Researcher: The target is a bacterial DUF427 domain-containing protein: MTDRPVLEPSAAHPITVAPTGRHVVVRLNGEVVAETDAALTLQEASYPAVQYIPMTDVPAERLRPSDTATYCPYKGEAGYFDVVAGGQTVADAVWTYRDPYPAVAQIAGHVAFYADKADITVDP

The starting design is an 84-residue minibinder: NELERLFREALNFMENMLDYLRDAMKKAKEVDEEAIRKFKRLQEIADEHMKNRFDRKALIELHEEFKEVAVKLIDLLAEAIKPQ

Folding the sequences together gives this model.
Amino acid sequence: MTDRPVLEPSAAHPITVAPTGRHVVVRLNGEVVAETDAALTLQEASYPAVQYIPMTDVPAERLRPSDTATYCPYKGEAGYFDVVAGGQTVADAVWTYRDPYPAVAQIAGHVAFYADKADITVDP
Amino acid sequence: NELERLFREALNFMENMLDYLRDAMKKAKEVDEEAIRKFKRLQEIADEHMKNRFDRKALIELHEEFKEVAVKLIDLLAEAIKPQ
Repeated sequence: MTDRPVLEPSAAHPITVAPTGRHVVVRLNGEVVAETDAALTLQEASYPAVQYIPMTDVPAERLRPSDTATYCPYKGEAGYFDVVAGGQTVADAVWTYRDPYPAVAQIAGHVAFYADKADITVDP
Repeated sequence: NELERLFREALNFMENMLDYLRDAMKKAKEVDEEAIRKFKRLQEIADEHMKNRFDRKALIELHEEFKEVAVKLIDLLAEAIKPQ
């Protein structure tokens, strides 16, 4: 378990991270849970783009630490938060890479929301 | 020596990747036959790697093929290997 495999992004599995450059709003259970002008867009292979939001732009009272952890050979270990909104707590709705691998170092200090658990709007 | 180090480093990577992918396949709700074939191919490459301990060219080629197949298998398991 301690020697996890590491892969570098490549032409076969590209990863890019760049400023979104637009306003991003995240809603859950009818409430705004995050809002930022400083999001990063992570694009990976043929996957849908992911908005990474500065953790400081998410009200701390919305986030409850979770014991869930997952691993990505390209990005490192991800930790999770539950999200409090609308009088409910939604399990593992948010992830973060606290110590991302060098290829995606820019996403340090950012969180991402699952698009099937939250409504994420990126304005022109 | 350099050949022995090359052999051992590639072998360690292969073993760690097989463990990771085996776990990912267990967690996936469905694993299609293409994913199973790719995992079997990874096992075969690792076995062939053991047989070619003294052949620098073979070790390099097997390591590269292993990585290529592993990346494709990761892509097939993308939903099971979250988050993105």

Where do they meet?

Modeller: Every structure and binding effect here is computed, not measured. On the binder's first helix, Phe13, Asn16, Met17 and Tyr20 cover target Asp3, Pro5 and Leu7, with Tyr20 also reaching target Tyr71 and Pro73. Binder Asp75 and Ala78 meet target Tyr47, and the tail, residues 82 to 84, hydrogen-bonds to the target through its backbone.

Researcher: Is the binder improved by mutating its Ile74 to Tyr and Ala78 to Met?

Modeller: It appears not; predicted binding worsens greatly. The tyrosine packs against target His13, Pro73 and Tyr74, where isoleucine made little contact, and methionine stays against target Tyr47. But the pose shifts and the tail loses contacts, suggesting that the added bulk displaces the binder.

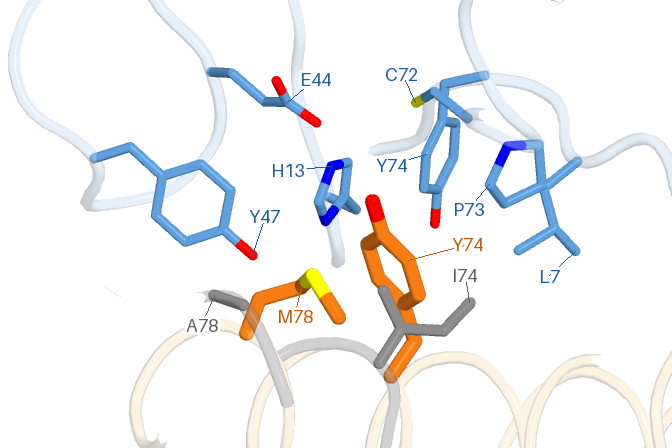
Ile74 to Tyr and Ala78 to Met, old side chains gray and new ones orange, with target residues including His13, Tyr47 and Pro73 in blue. Only one of the repeated predictions is pictured each time, with dashes for its possible hydrogen bonds; only those that persist from model to model count as bonds in the text.

Researcher: Are Met17 to Tyr and Gln84 to Tyr likely to reinforce the interaction?

Modeller: No, they are predicted to undermine it severely. Met17 lay against target Pro5 and Leu7, and Gln84 against target Tyr47. The variant has no reliable placement, and either ring could be responsible.

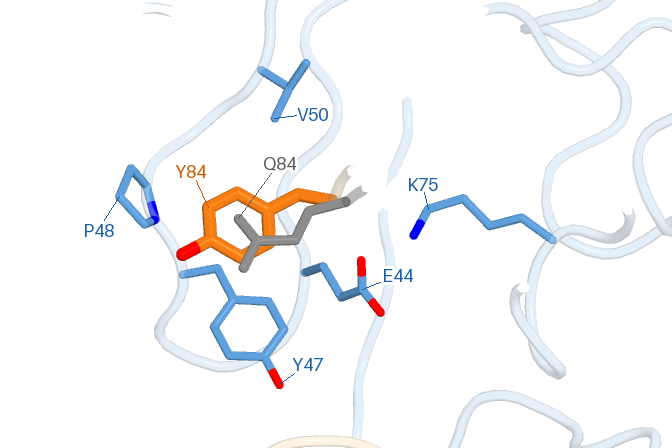
Gln84 to Tyr near target Tyr47, Val50 and Lys75.

Researcher: Which way does binding move with Tyr20 to Gln?

Modeller: Sharply downward in the prediction, with no dependable pose. The ring spanned target Pro5, Tyr71 and Pro73. Aromatic faces pack well against prolines, and flexible, polar glutamine probably cannot supply that surface.

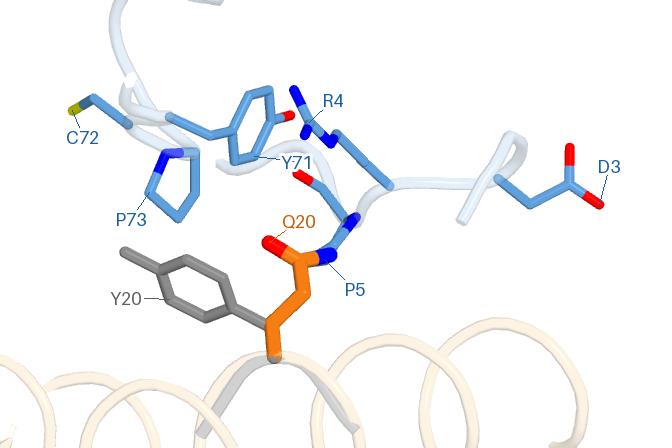
Tyr20 to Gln, overlaid on the earlier pose, with target Pro5, Tyr71 and Pro73.

Researcher: Do Met17 to Arg and Ala78 to Arg improve the binder?

Modeller: It appears not; modelled binding is far worse, and the pose becomes uncertain. The original residues touched target Pro5, Leu7 and Tyr47. Burying charge against these largely nonpolar groups may be costly, though the two effects cannot be separated.

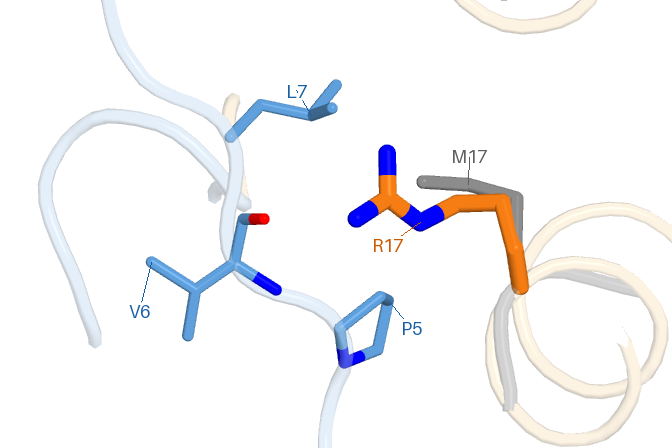
Met17 to Arg, overlaid on the earlier pose, with target Pro5, Val6 and Leu7.

Researcher: Is Asn16 to Gly likely to reinforce the interaction?

Modeller: Yes, it is predicted to. Asparagine's hydrogen bond to the backbone of target Asp3 disappears, but binder Asn12 now packs against that aspartate and hydrogen-bonds to it. Glycine usually costs helix stability, yet here it may give the target's N-terminal segment room to settle. This variant becomes the working design.

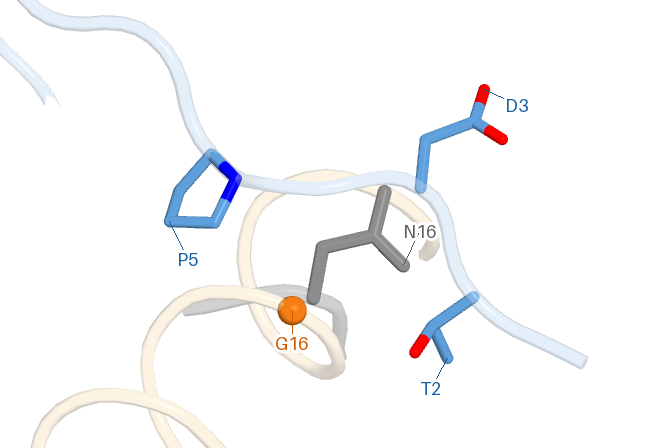
Asn16 to Gly beside target Thr2, Asp3 and Pro5.

Researcher: From there, where do Val71 to Asn and Gln84 to Ser take binding?

Modeller: Steeply downward, as computed, leaving no trustworthy pose. Val71 brushed target Leu7, Ala12, His13 and Tyr74, while Gln84 rested on target Tyr47. Asparagine may be too polar for the first spot, or serine too short for the second.

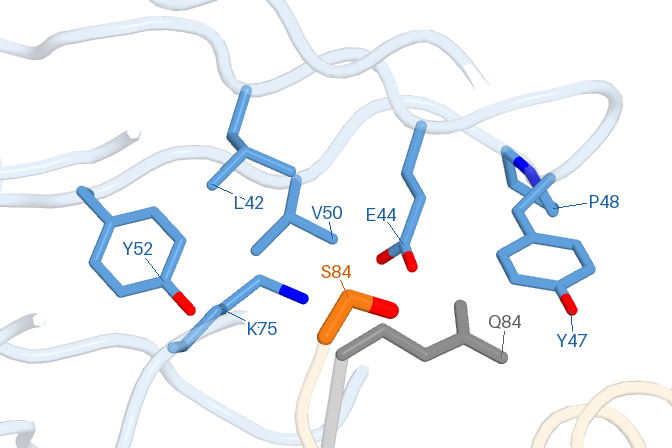
Gln84 to Ser among target Tyr47, Tyr52 and Lys75.

Researcher: Is the binder better with Asn12 to Glu and Ile74 to Gln?

Modeller: Apparently not; expected binding falls greatly, and no clear pose emerges. Glutamate puts negative charge where Asn12 bonded to target Asp3, which could repel it. Glutamine also adds polarity where Ile74 grazed target Leu7, Tyr47 and Tyr74.

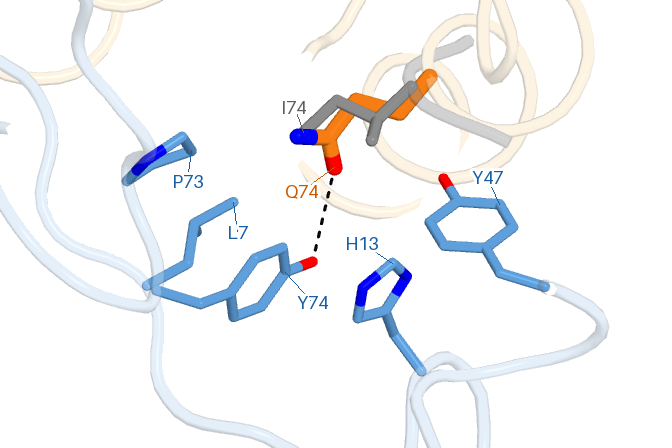
Ile74 to Gln near target Leu7, Tyr47 and Tyr74.

Researcher: Would Val69 to Ile and Lys82 to His reinforce the interaction?

Modeller: No, it is predicted to stay about as it is. Binder position 69 makes no lasting contact either way. Histidine trades lysine's contact with target Tyr114 for target Tyr71 and Cys72, and binder Tyr20 gains a hydrogen bond to the backbone of target Tyr71. The exchange brings no evident benefit, so neither mutation is kept.

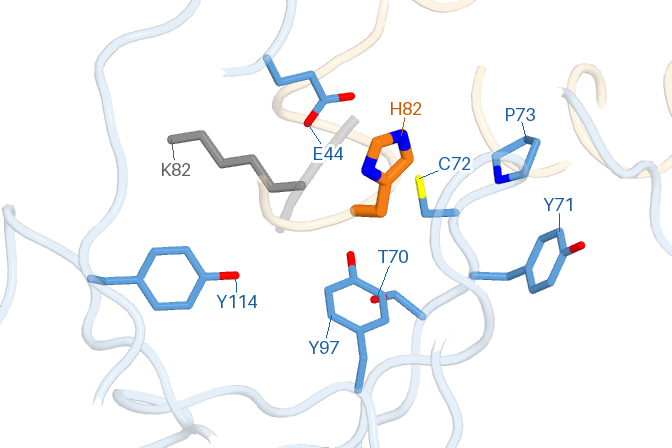
Lys82 to His with target Tyr71, Cys72 and Tyr114.

Researcher: In which direction does Phe13 to Leu shift binding?

Modeller: Downward: predicted binding deteriorates greatly. Phenylalanine covered target Pro5 and Leu7, whereas leucine only skims target Arg4. Being hydrophobic seems insufficient without the ring's reach and flat face.

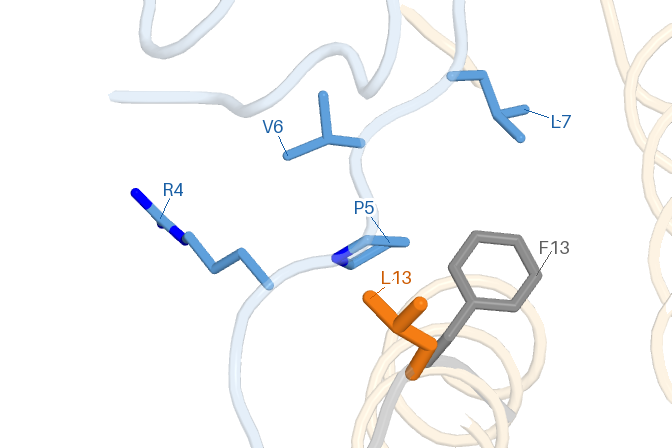
Phe13 to Leu beside target Arg4, Pro5 and Leu7.

Researcher: Does Met17 to Trp improve the binder?

Modeller: It appears not; computed binding is much weaker, without a credible pose. Methionine can bend to fit target Pro5 and Leu7, while a large, rigid indole probably cannot. The earlier tyrosine and arginine variants are consistent with a tight space.

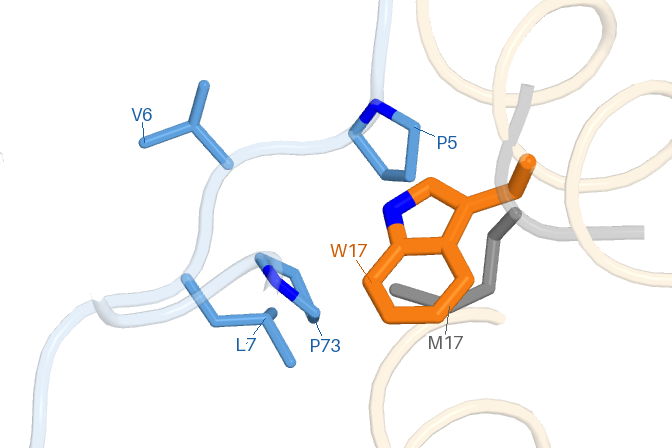
Met17 to Trp near target Pro5, Leu7 and Pro73.

Researcher: Is Val71 to Trp likely to strengthen the interaction?

Modeller: No, it is expected to weaken it badly, and the binder cannot be placed reliably. Valine's light touch on target Leu7, Ala12, His13 and Tyr74 apparently does not mean there is a cavity to fill.

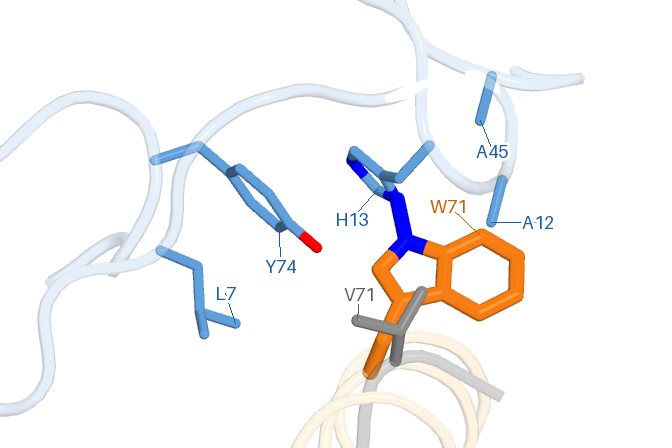
Val71 to Trp among target Leu7, Ala12, His13 and Tyr74.

Researcher: How does binding move with Glu15 to His and Asp19 to Ile?

Modeller: Far downward in the prediction, with the pose unresolved. Glu15 scarcely reached target Thr2, but Asp19 hydrogen-bonded to it, which an isoleucine side chain cannot do. That loss is a plausible cause, although histidine may contribute.

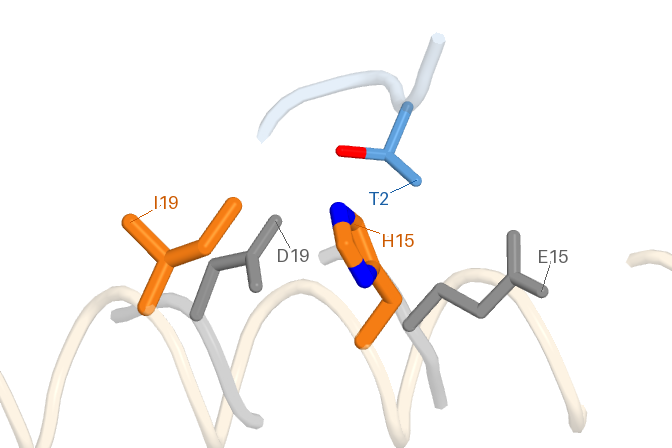
Glu15 to His and Asp19 to Ile, overlaid on the earlier pose, with target Thr2.

Researcher: Is the binder improved by Met50 to Ile and Lys82 to His?

Modeller: It appears not; modelled binding hardly changes. Binder position 50 has no stable contact, and histidine again moves from target Tyr114 to target Tyr71 and Cys72. Binder Tyr20 gains the same hydrogen bond as before, while binder Asn12 loses its packing against target Asp3. The working design stands.

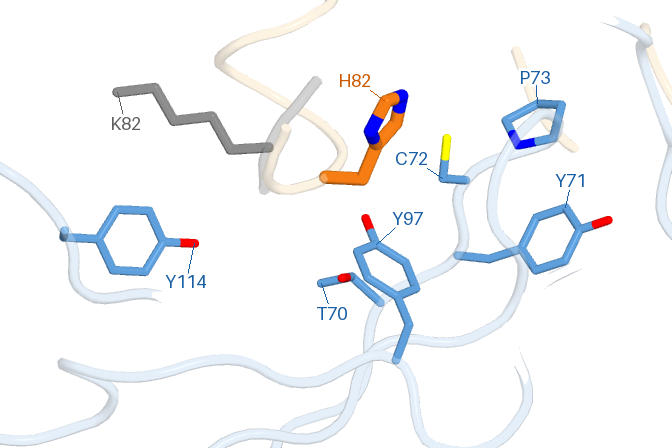
Lys82 to His near target Tyr71, Cys72 and Tyr114.

Researcher: Are Glu79 to Pro and Lys82 to Tyr likely to reinforce the interaction?

Modeller: Yes, reinforcement is predicted. Proline rests against target Tyr47, where glutamate had no lasting contact. Tyrosine leaves lysine's partner, target Tyr114, to pack against target Glu44, Cys72 and Pro73, hydrogen-bonding to the glutamate. Binder Tyr20 also bonds to the backbone of target Tyr71, and the backbone of binder Asp75 to target Tyr47. Proline may stiffen the loop while tyrosine anchors it, but their shares are unknown. Both join the working design.

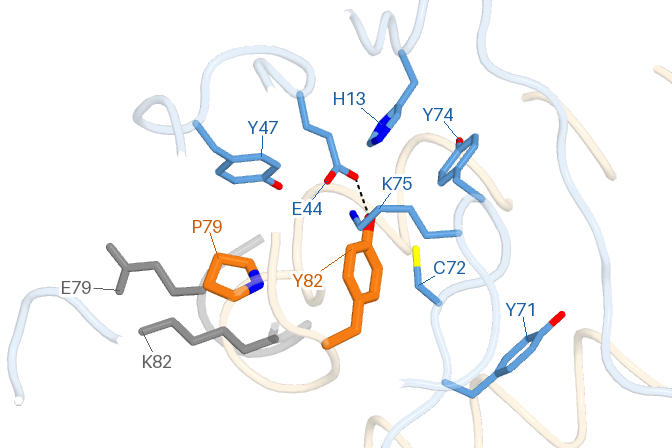
Glu79 to Pro and Lys82 to Tyr with target Glu44, Tyr47 and Cys72.

Researcher: Which way does binding go with Gly16 to Phe and Gln84 to Arg?

Modeller: Downward: computed binding deteriorates. Phenylalanine gains packing against target Asp3, Arg4 and Pro5, but binder Asn12 and Asp19 lose their hydrogen bonds to target Asp3 and Thr2. Arginine retains glutamine's contacts, so crowding at binder position 16 is the likelier, though unproven, explanation.

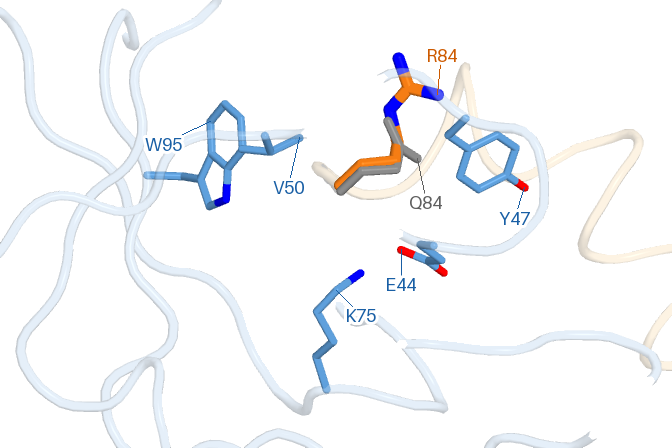
Gln84 to Arg near target Glu44, Tyr47 and Lys75.

Researcher: Do Glu9 to Lys and Lys29 to Glu improve the binder?

Modeller: Apparently not; predicted binding is about the same. Neither position steadily touches the target before or after the charge reversals, which are not kept.

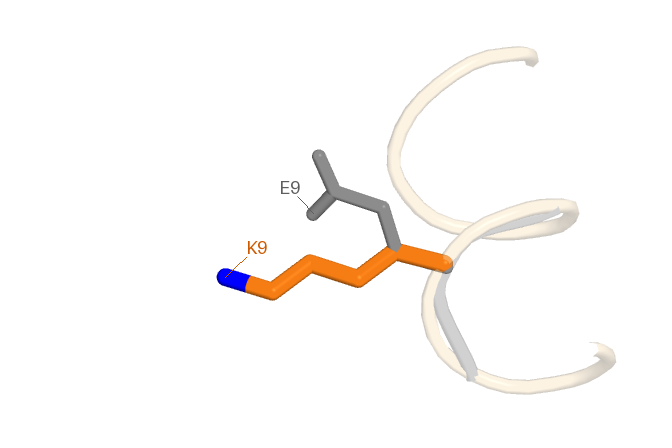
Glu9 to Lys, with no target residue close enough to draw.

Researcher: Would Val69 to Ile alone reinforce the interaction?

Modeller: No, it is expected to leave it much as it is. Neither side chain engages the target. Binder Asn12 loses its packing against target Asp3 without apparent cost, and the working design keeps valine.

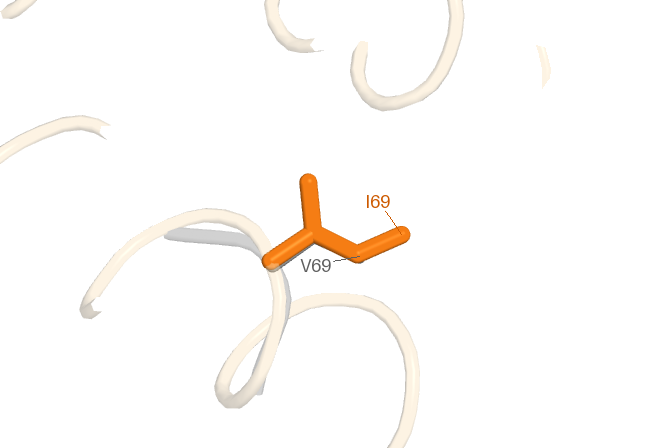
Val69 to Ile, with no target residue near enough to show.

Researcher: What direction does binding take with Ala46 to Arg and Ala78 to Gly?

Modeller: Upward: predicted binding improves, and both mutations are kept. Binder position 46 makes no steady contact, and glycine only grazes target Tyr47, where alanine packed. Binder Tyr82 gains a hydrogen bond to target His13, while binder Asp75 loses its backbone bond to target Tyr47 and binder Pro83 its contact with target Tyr80. Glycine may let the loop resettle, but the contacts do not clearly explain the gain or assign it to either mutation.

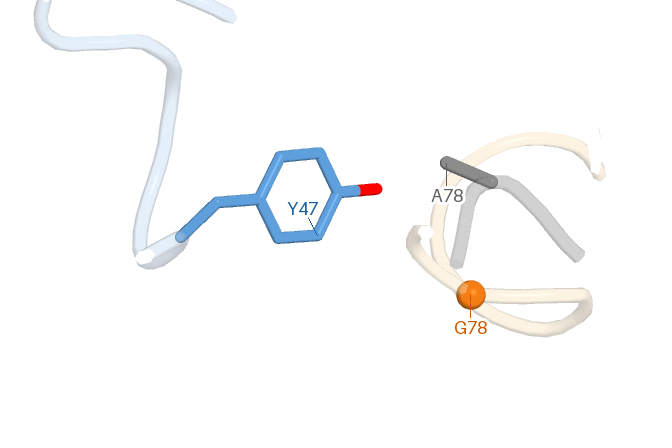
Ala78 to Gly beside target Tyr47, with the old binder overlaid on the new pose.

Researcher: Which design is best overall?

Modeller: The one combining Asn16 to Gly, Ala46 to Arg, Ala78 to Gly, Glu79 to Pro and Lys82 to Tyr. It is predicted to bind far better than the start, with a confidently modelled interface: NELERLFREALNFMEGMLDYLRDAMKKAKEVDEEAIRKFKRLQEIRDEHMKNRFDRKALIELHEEFKEVAVKLIDLLGPAIYPQ

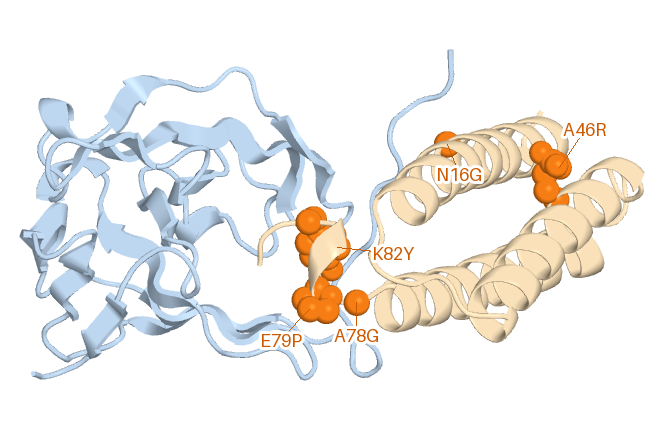
The whole final complex, target pale blue and binder pale orange, with side chains that differ from the start as orange spheres.

Researcher: What does this target want from a binder?

Modeller: On the first helix, the predictions favor aromatic rings at binder positions 13 and 20 and flexible methionine at 17, together covering target Pro5, Leu7, Tyr71 and Pro73. They favor glycine at binder position 16 and, less certainly, a hydrogen-bonding partner for target Thr2 at 19. On the third helix, compact binder Val71 meets target Leu7, and binder Asp75 bonds to target His13.

Toward the binder's tail, they favor Gly78, Pro79 and Tyr82, although each arrives in a paired mutation. The tyrosine offers both a ring for packing and a hydroxyl suited to target His13 and Glu44. Binder Pro83 and Gln84 lie against target aromatics and make backbone hydrogen bonds to target Tyr97, Tyr52 and Lys75.

The predictions argue against removing the rings at binder positions 13 and 20 or adding bulk at 17 and 71. Paired mutations also suggest caution about enlarging 16 or 78 and replacing 12, 74 or 84. Above all, they disfavor new packing that costs the binder its existing hydrogen bonds or its pose.